Side chain substitutions in a minibinder against a Spirochaetia hydrolase

The surface covered by this 63-residue minibinder was a largely helical patch of a Spirochaetia HAD-superfamily hydrolase (subfamily IA, variant 3), where aliphatic side chains and serines lay among charged residues. All structures and outcomes described here were computed, and no measurement of affinity supports them.

Target sequence: MRTDKALTFDFNGTLFWDTEYHRIAWSSVSVLYRNKPLSLAESHYLNGRTNSETIAYLLGHMPDAEQLARISEDKELLYQEICMKNQPLLLAPGFLDLVVRAKEQGVRMAIATSAGKSNIERYKAWFKLTDFIDENLIIYDNGLRKGKPEPDIYLDACKALGMEGRQCIVFEDTKAGILSAQAAGIGSIWAVLSPGSDTQTIKAMEGVHGLLNDFSQFALE

Starting binder: SMTPESKKELKRAVLRVLSVIFRIIEKVNLLIEFGEDKYKTQTIELLKELGEKSNDLYKVLKK

Co-folded model of the target and the binder:
Amino acid sequence: MRTDKALTFDFNGTLFWDTEYHRIAWSSVSVLYRNKPLSLAESHYLNGRTNSETIAYLLGHMPDAEQLARISEDKELLYQEICMKNQPLLLAPGFLDLVVRAKEQGVRMAIATSAGKSNIERYKAWFKLTDFIDENLIIYDNGLRKGKPEPDIYLDACKALGMEGRQCIVFEDTKAGILSAQAAGIGSIWAVLSPGSDTQTIKAMEGVHGLLNDFSQFALE
Amino acid sequence: SMTPESKKELKRAVLRVLSVIFRIIEKVNLLIEFGEDKYKTQTIELLKELGEKSNDLYKVLKK
């Protein structure tokens, strides 16, 4: 087991290229609750945030527990239906080859996602995530930490890996996620330019170590 | 007045119609941008789905 580096992956838009499906689901919810769809700028701003933060944005105030549960359920049901209509569901190109190389070199891997428990359980089943990432290294939105762009999720991922931020490599597809990794003191941040990402904003950001169109372009050393 | 269960069913039927409309808009924008026949085919399939979701909404309202 190497102790000099670890890989930490965001999930939605990074390992699973589902940004369009979330955007369509949230735009439909937006029309229902505020009579207008999300603009592209709004979609980019909200990308990578938790359901509670997104719903608060749509309502113009923090939702109570009943509103949060109801609106989240409606959005997630719609998102899941969209996913099922777009079979087969695949992880990002080149990622599984990277998993093989990471295991060969003894490099640990973690996931740090804004997804809630119900979605992460689906992703575990759809993609068999625990075949290649330990369950205790899958860090998801459990309601106990501040969401991206706050550093909390990446600090927890580093702690679970037994590593300091400067030893970690983070892969992200959103401004909020990149800012979260920067605030956590992550040593190397790679932006994944997946479909639906705000590529112009990401390319203009300082402190991004590199840009990937997919994981075949990443060399684990 | 409507029950909570009936309100939920109606909201979900409306959400499904809206999602198909947004998917149609996206495919039409791609067709305009790139001119590829696959986007035309995809749009035609979504129009069929829109008909199905519109009928589902109609059935919910007729209950």

The binder's first helix supplied most of the contacts, while Glu49 on its second helix paired with target Lys85. Each step altered the best binder so far, called the incumbent, and was compared with it.

The first step put methionine in place of Lys62, a second-helix residue with no lasting target contact. The predicted effect on binding was negligible, and the incumbent stayed. Methionine made no steady contact either, which probably explains the indifference.

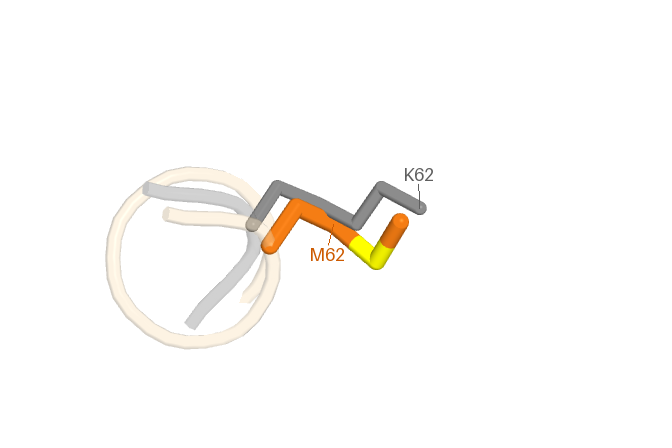
Methionine in place of binder Lys62, with the old side chain gray and the new one orange; target residues, blue in other close-ups, are too distant to appear. Throughout, dashed lines are the polar contacts of just the one model drawn; the text follows the consensus of the predictions, so the two can differ.

Next came tryptophan in place of Leu18 and asparagine in place of Ser19. Leu18 had rested on target Ser28 and Val31, while Ser19 touched target Leu78 and shared a backbone hydrogen bond with Ser28. The variant's predicted affinity was far lower than the incumbent's. It could not be placed reliably on the target; crowding by either larger side chain is a possible cause.

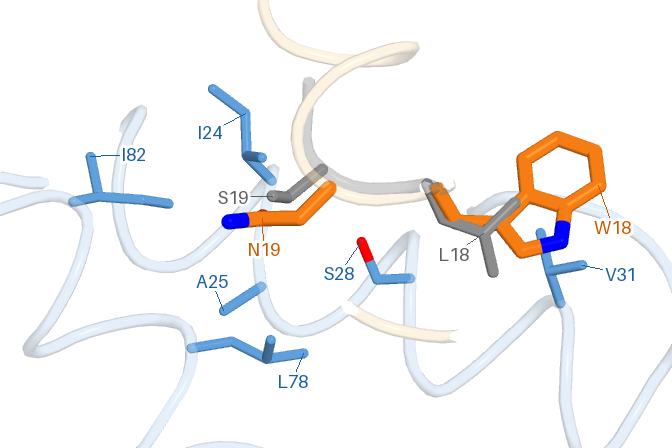
Tryptophan in place of Leu18 and asparagine in place of Ser19, with target Ser28, Val31 and Leu78.

The third step tried tryptophan in place of Lys11, which lay against target Leu32 near Arg70, and leucine in place of Arg16, which formed a salt bridge with target Glu81. The computed effect on binding was unfavorable. No dependable binding geometry emerged. Leucine cannot form a salt bridge, but the bulky tryptophan may also have contributed.

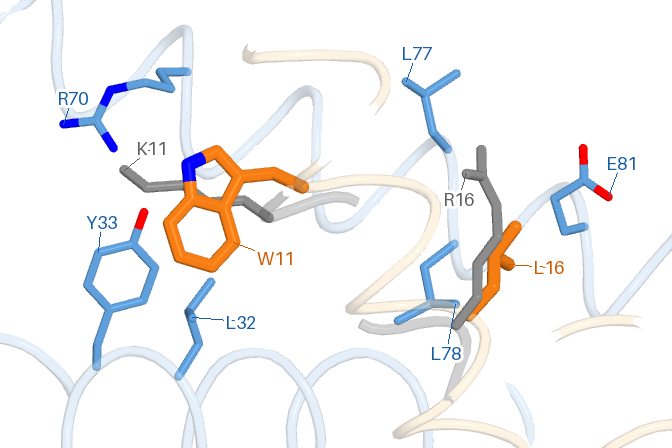
Tryptophan in place of Lys11 and leucine in place of Arg16, with target Leu32, Arg70 and Glu81.

Histidine then went in place of both Arg16, the partner of target Glu81, and Leu18, the neighbor of target Ser28 and Val31. For this pair, the prediction was strongly unfavorable. The binder's placement was uncertain, so a lost charge pair and a polar ring at a nonpolar contact are only candidate explanations.

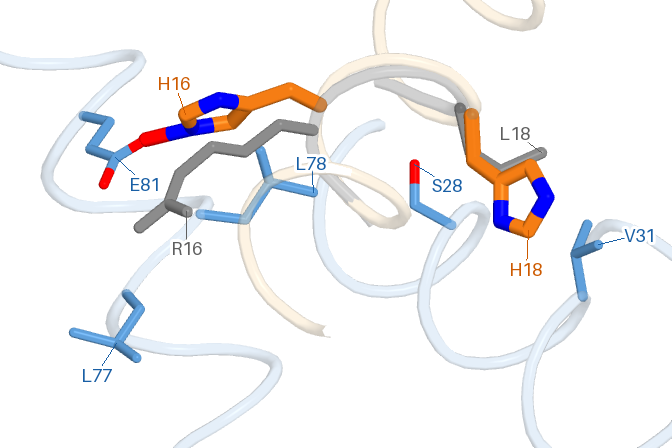
Histidine in place of Arg16 and Leu18, with target Ser28, Val31 and Glu81.

The fifth step put arginine in place of Lys11, beside target Leu32 and Arg70. Modelled affinity was far higher, and the variant became the incumbent. Arg11 kept the Leu32 contact, lay against Arg70 despite their like charges, and formed a salt bridge with target Asp74. Its long, broad side chain probably reached the carboxylate better than lysine had, outweighing the loss of a bridge between binder Arg12 and target Glu73.

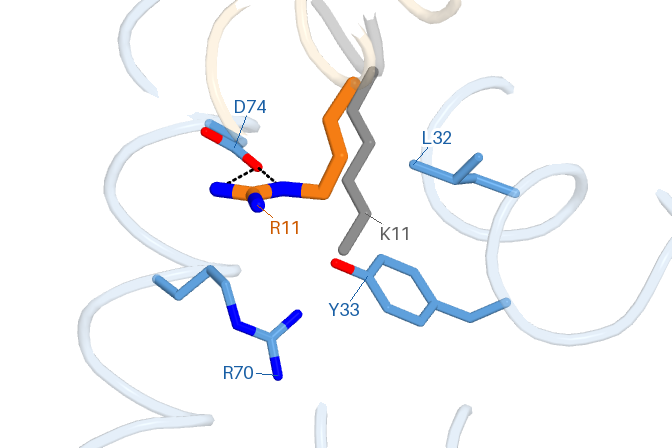
Arginine in place of Lys11, with target Leu32, Tyr33, Arg70 and Asp74.

Asparagine in place of Arg16 changed the partner of target Glu81 on its own. Its predicted effect on binding was unfavorable. Asn16 only grazed target Leu78 and Glu81. New salt bridges, from binder Lys8 to target Glu73 and binder Lys53 to target Glu81, apparently did not compensate, and binder Glu49 now lay near the like-charged Glu81.

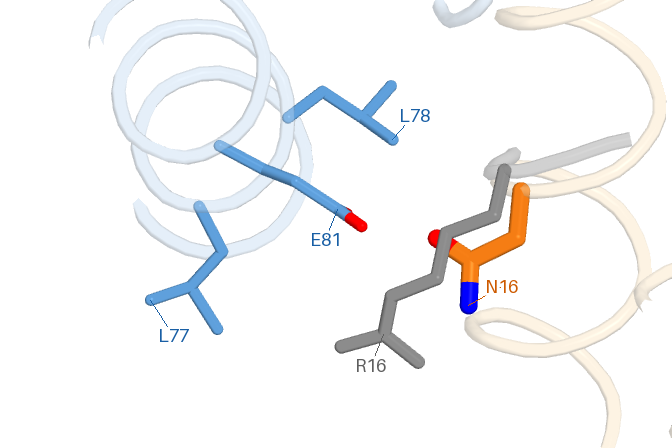
Asparagine in place of Arg16, with target Leu77, Leu78 and Glu81.

The seventh step put asparagine in place of Phe22, whose ring covered target Ser27, Ser28, Val31 and Pro37. The prediction was unfavorable. Asn22 scarcely reached the first three, suggesting that useful nonpolar packing had gone. Binder Glu26 also stopped resting on target Glu20.

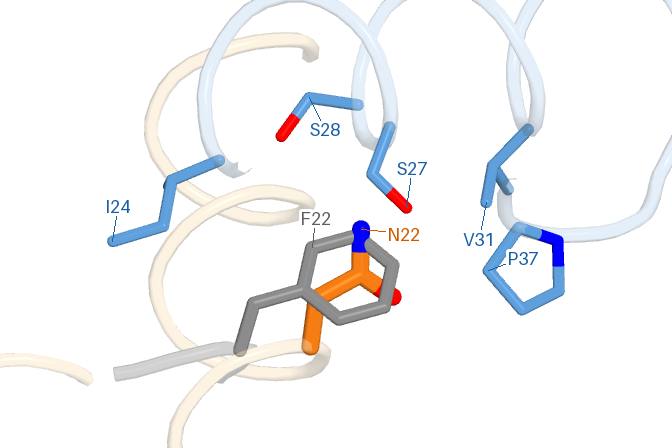
Asparagine in place of Phe22, with target Ser27, Ser28, Val31 and Pro37.

The eighth step combined glutamine in place of binder Arg23, which touched target Ile24, with aspartate in place of Glu26, which pressed against the like-charged target Glu20. Predicted affinity rose, and both substitutions were carried forward. Gln23 kept the Ile24 contact. Asp26 remained near Glu20 without pressing on it, and formed a salt bridge with the target's own Arg23. A better arrangement of charges is plausible, though neither substitution was tested alone.

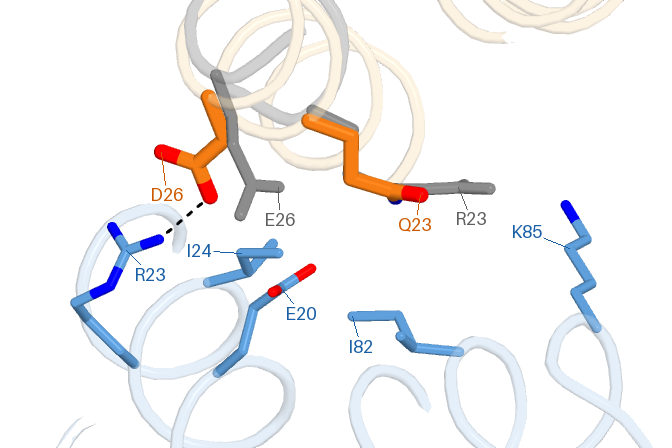
Glutamine in place of binder Arg23 and aspartate in place of Glu26, with target Glu20, Arg23 and Ile24.

Leucine in place of Lys8, which brushed target Asp74, came next, with glutamate in place of Lys27, which had no steady partner. The computed effect on binding was unfavorable. Leu8 likewise brushed Asp74 and Glu27 found no partner, so the contacts did not explain the result.

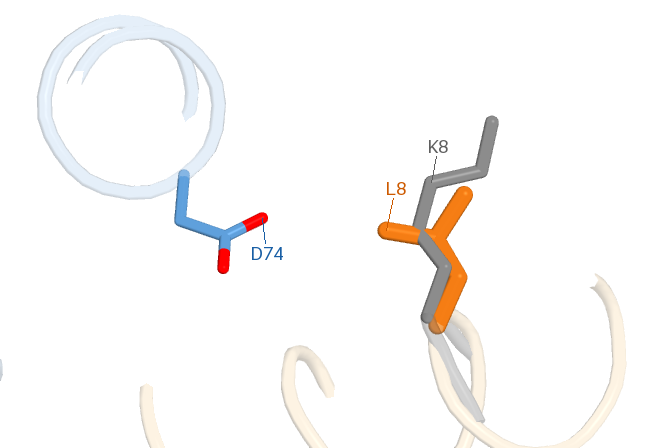
Leucine in place of Lys8, with target Asp74.

The tenth step put lysine in place of Leu15, nestled among target Ser28, Val29, Leu32 and Asp74, and methionine in place of Gln23, beside target Ile24. The prediction was strongly unfavorable. The complex had no reliable arrangement. Burying a charge among aliphatic side chains would be costly, although a contribution from methionine cannot be excluded.

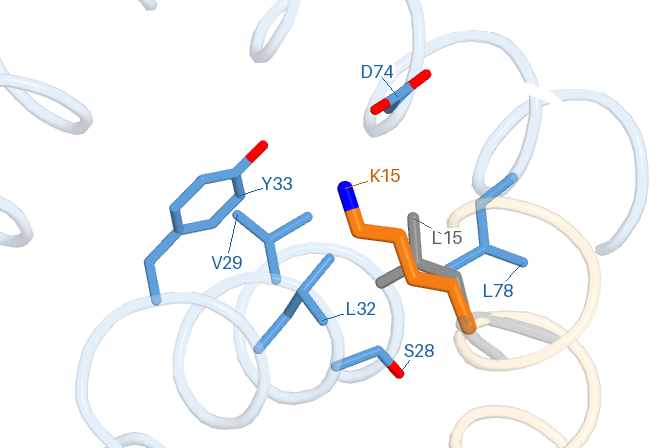
Lysine in place of Leu15, overlaid on the earlier design's pose, with target Ser28, Val29, Leu32 and Asp74.

Leucine then went in place of Ser19, the small residue contacting target Ser28 and Leu78. Modelled affinity was lower than the incumbent's. Leu19 kept both contacts and added target Ile24 and Ile82, but binder Glu49 lost its packing against target Lys85. The extra bulk may have shifted the binder, a reminder that added contacts need not improve a fit.

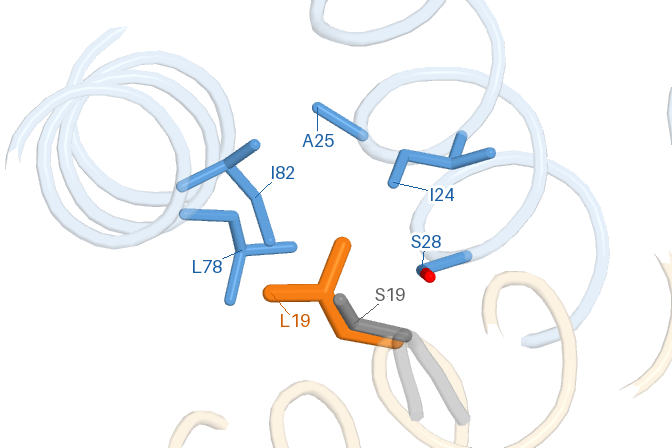
Leucine in place of Ser19, with target Ile24, Ser28, Leu78 and Ile82.

The twelfth step again put asparagine in place of Phe22, which in this incumbent touched target Ile24, Ser27, Ser28, Val31 and Pro37. Its predicted effect was unfavorable. Asn22 made a hydrogen bond to Ser28, seemingly a poor exchange for nonpolar contact.

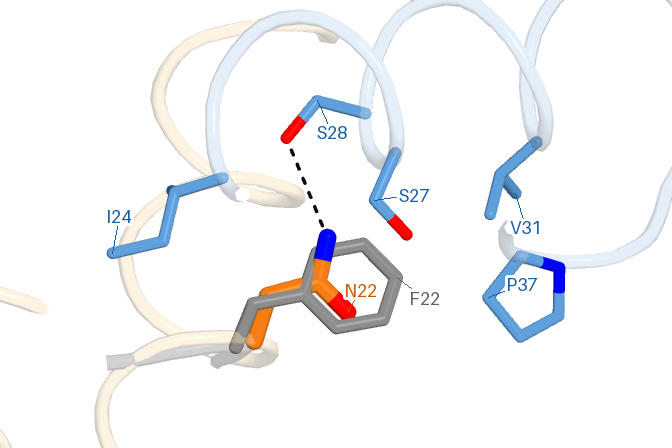
Asparagine in place of Phe22, with target Ile24, Ser27, Ser28 and Val31.

Tyrosine in place of Phe22 added a hydroxyl to the ring on that same patch. The prediction was unfavorable. Tyr22 kept the ring's contacts except target Ser28, perhaps because accommodating the polar group moved the ring.

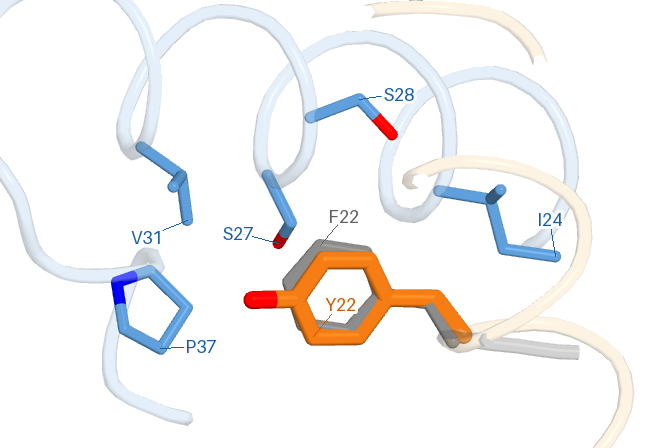
Tyrosine in place of Phe22, with target Ile24, Ser27, Ser28, Val31 and Pro37.

Isoleucine in place of Phe22 offered those target residues a branched aliphatic side chain. Predicted affinity was higher, and this variant became the incumbent. Ile22 rested only on target Ser27 and Ser28, and binder Arg11 lost its contact with target Leu32, so the contacts alone did not explain the gain. Snug nonpolar packing at Ser28, which asparagine and tyrosine lacked, may have mattered more than broad coverage.

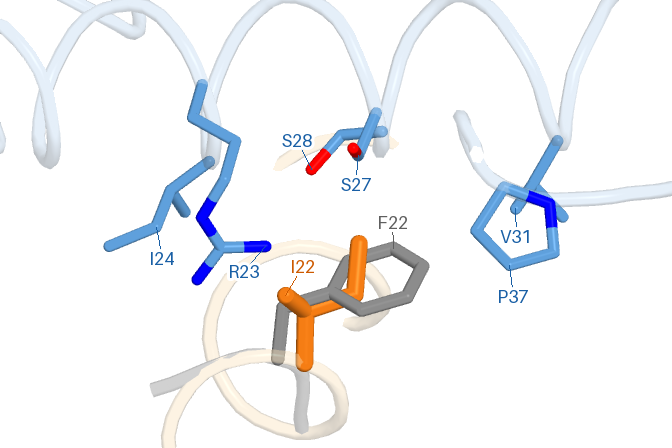
Isoleucine in place of Phe22, with target Ile24, Ser27, Ser28 and Val31.

The fifteenth step put lysine in place of Arg11, which lay on target Arg70 and bridged to Asp74, and tyrosine in place of Leu15, among target Ser28, Val29, Leu32 and Asp74. The computed effect on binding was strongly unfavorable. Lys11 touched Leu32 but lacked the bridge, while Tyr15 kept leucine's neighbors and added target Leu78. Binder Arg12 regained its bridge to target Glu73, and binder Arg16 its packing on target Glu81. The fifth step suggests that losing arginine was costly, leaving tyrosine's share unknown.

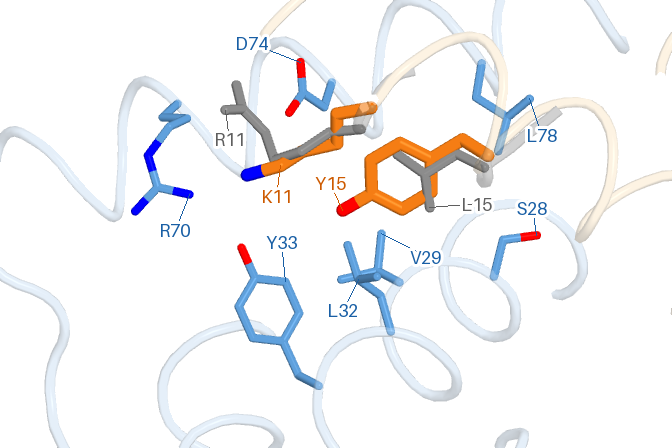
Lysine in place of Arg11 and tyrosine in place of Leu15, with target Leu32, Arg70, Asp74 and Leu78.

Glutamate went in place of Pro4, which sat early in the first helix without a stable target contact. The prediction was essentially unchanged, and the incumbent stayed. Glu4 also had no steady partner, probably lying too far away to matter.

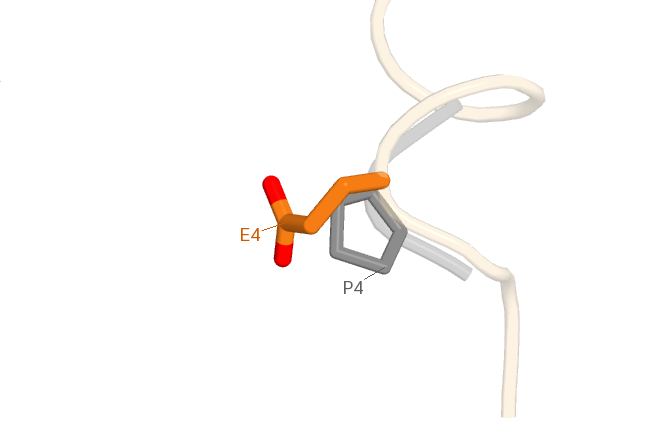
Glutamate in place of Pro4, with no target residue near enough to draw.

The best design came from the fourteenth step and ranked far above the start in predicted binding, with a confidently modelled interface. It carried arginine in place of Lys11, isoleucine in place of Phe22, glutamine in place of Arg23 and aspartate in place of Glu26.

Final binder: SMTPESKKELRRAVLRVLSVIIQIIDKVNLLIEFGEDKYKTQTIELLKELGEKSNDLYKVLKK

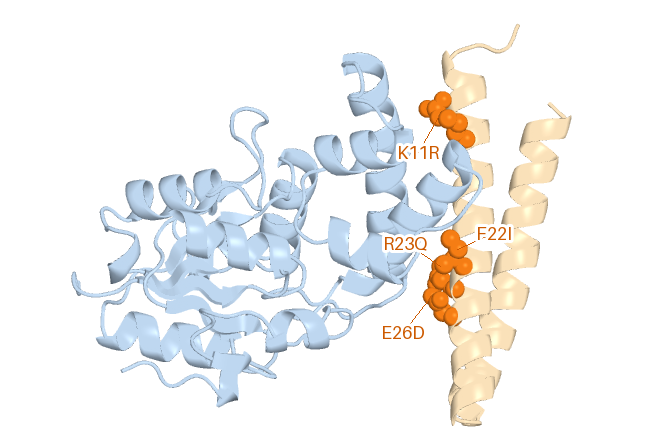
The final complex, with the target pale blue, the binder pale orange and side chains that differ from the start as orange spheres.

Against this target, the predictions favored a binder helix with aliphatic Leu15, Leu18 and Ile22 and a small Ser19 gathered around target Ser28. Charge pairs surrounded that center: binder Arg11 and Arg12 with target Asp74, binder Arg16 with target Glu81, and binder Glu49 with target Lys85. Binder Gln23 and Asp26 were favored as a pair, facing target Ile24 and Arg23. The predictions argued against lysine at binder position 11, a short neutral residue at 16, extra bulk at 19, and asparagine or tyrosine at 22. Charged or aromatic replacements for Leu15 and Leu18 also appeared best avoided, although each was tried only alongside another substitution.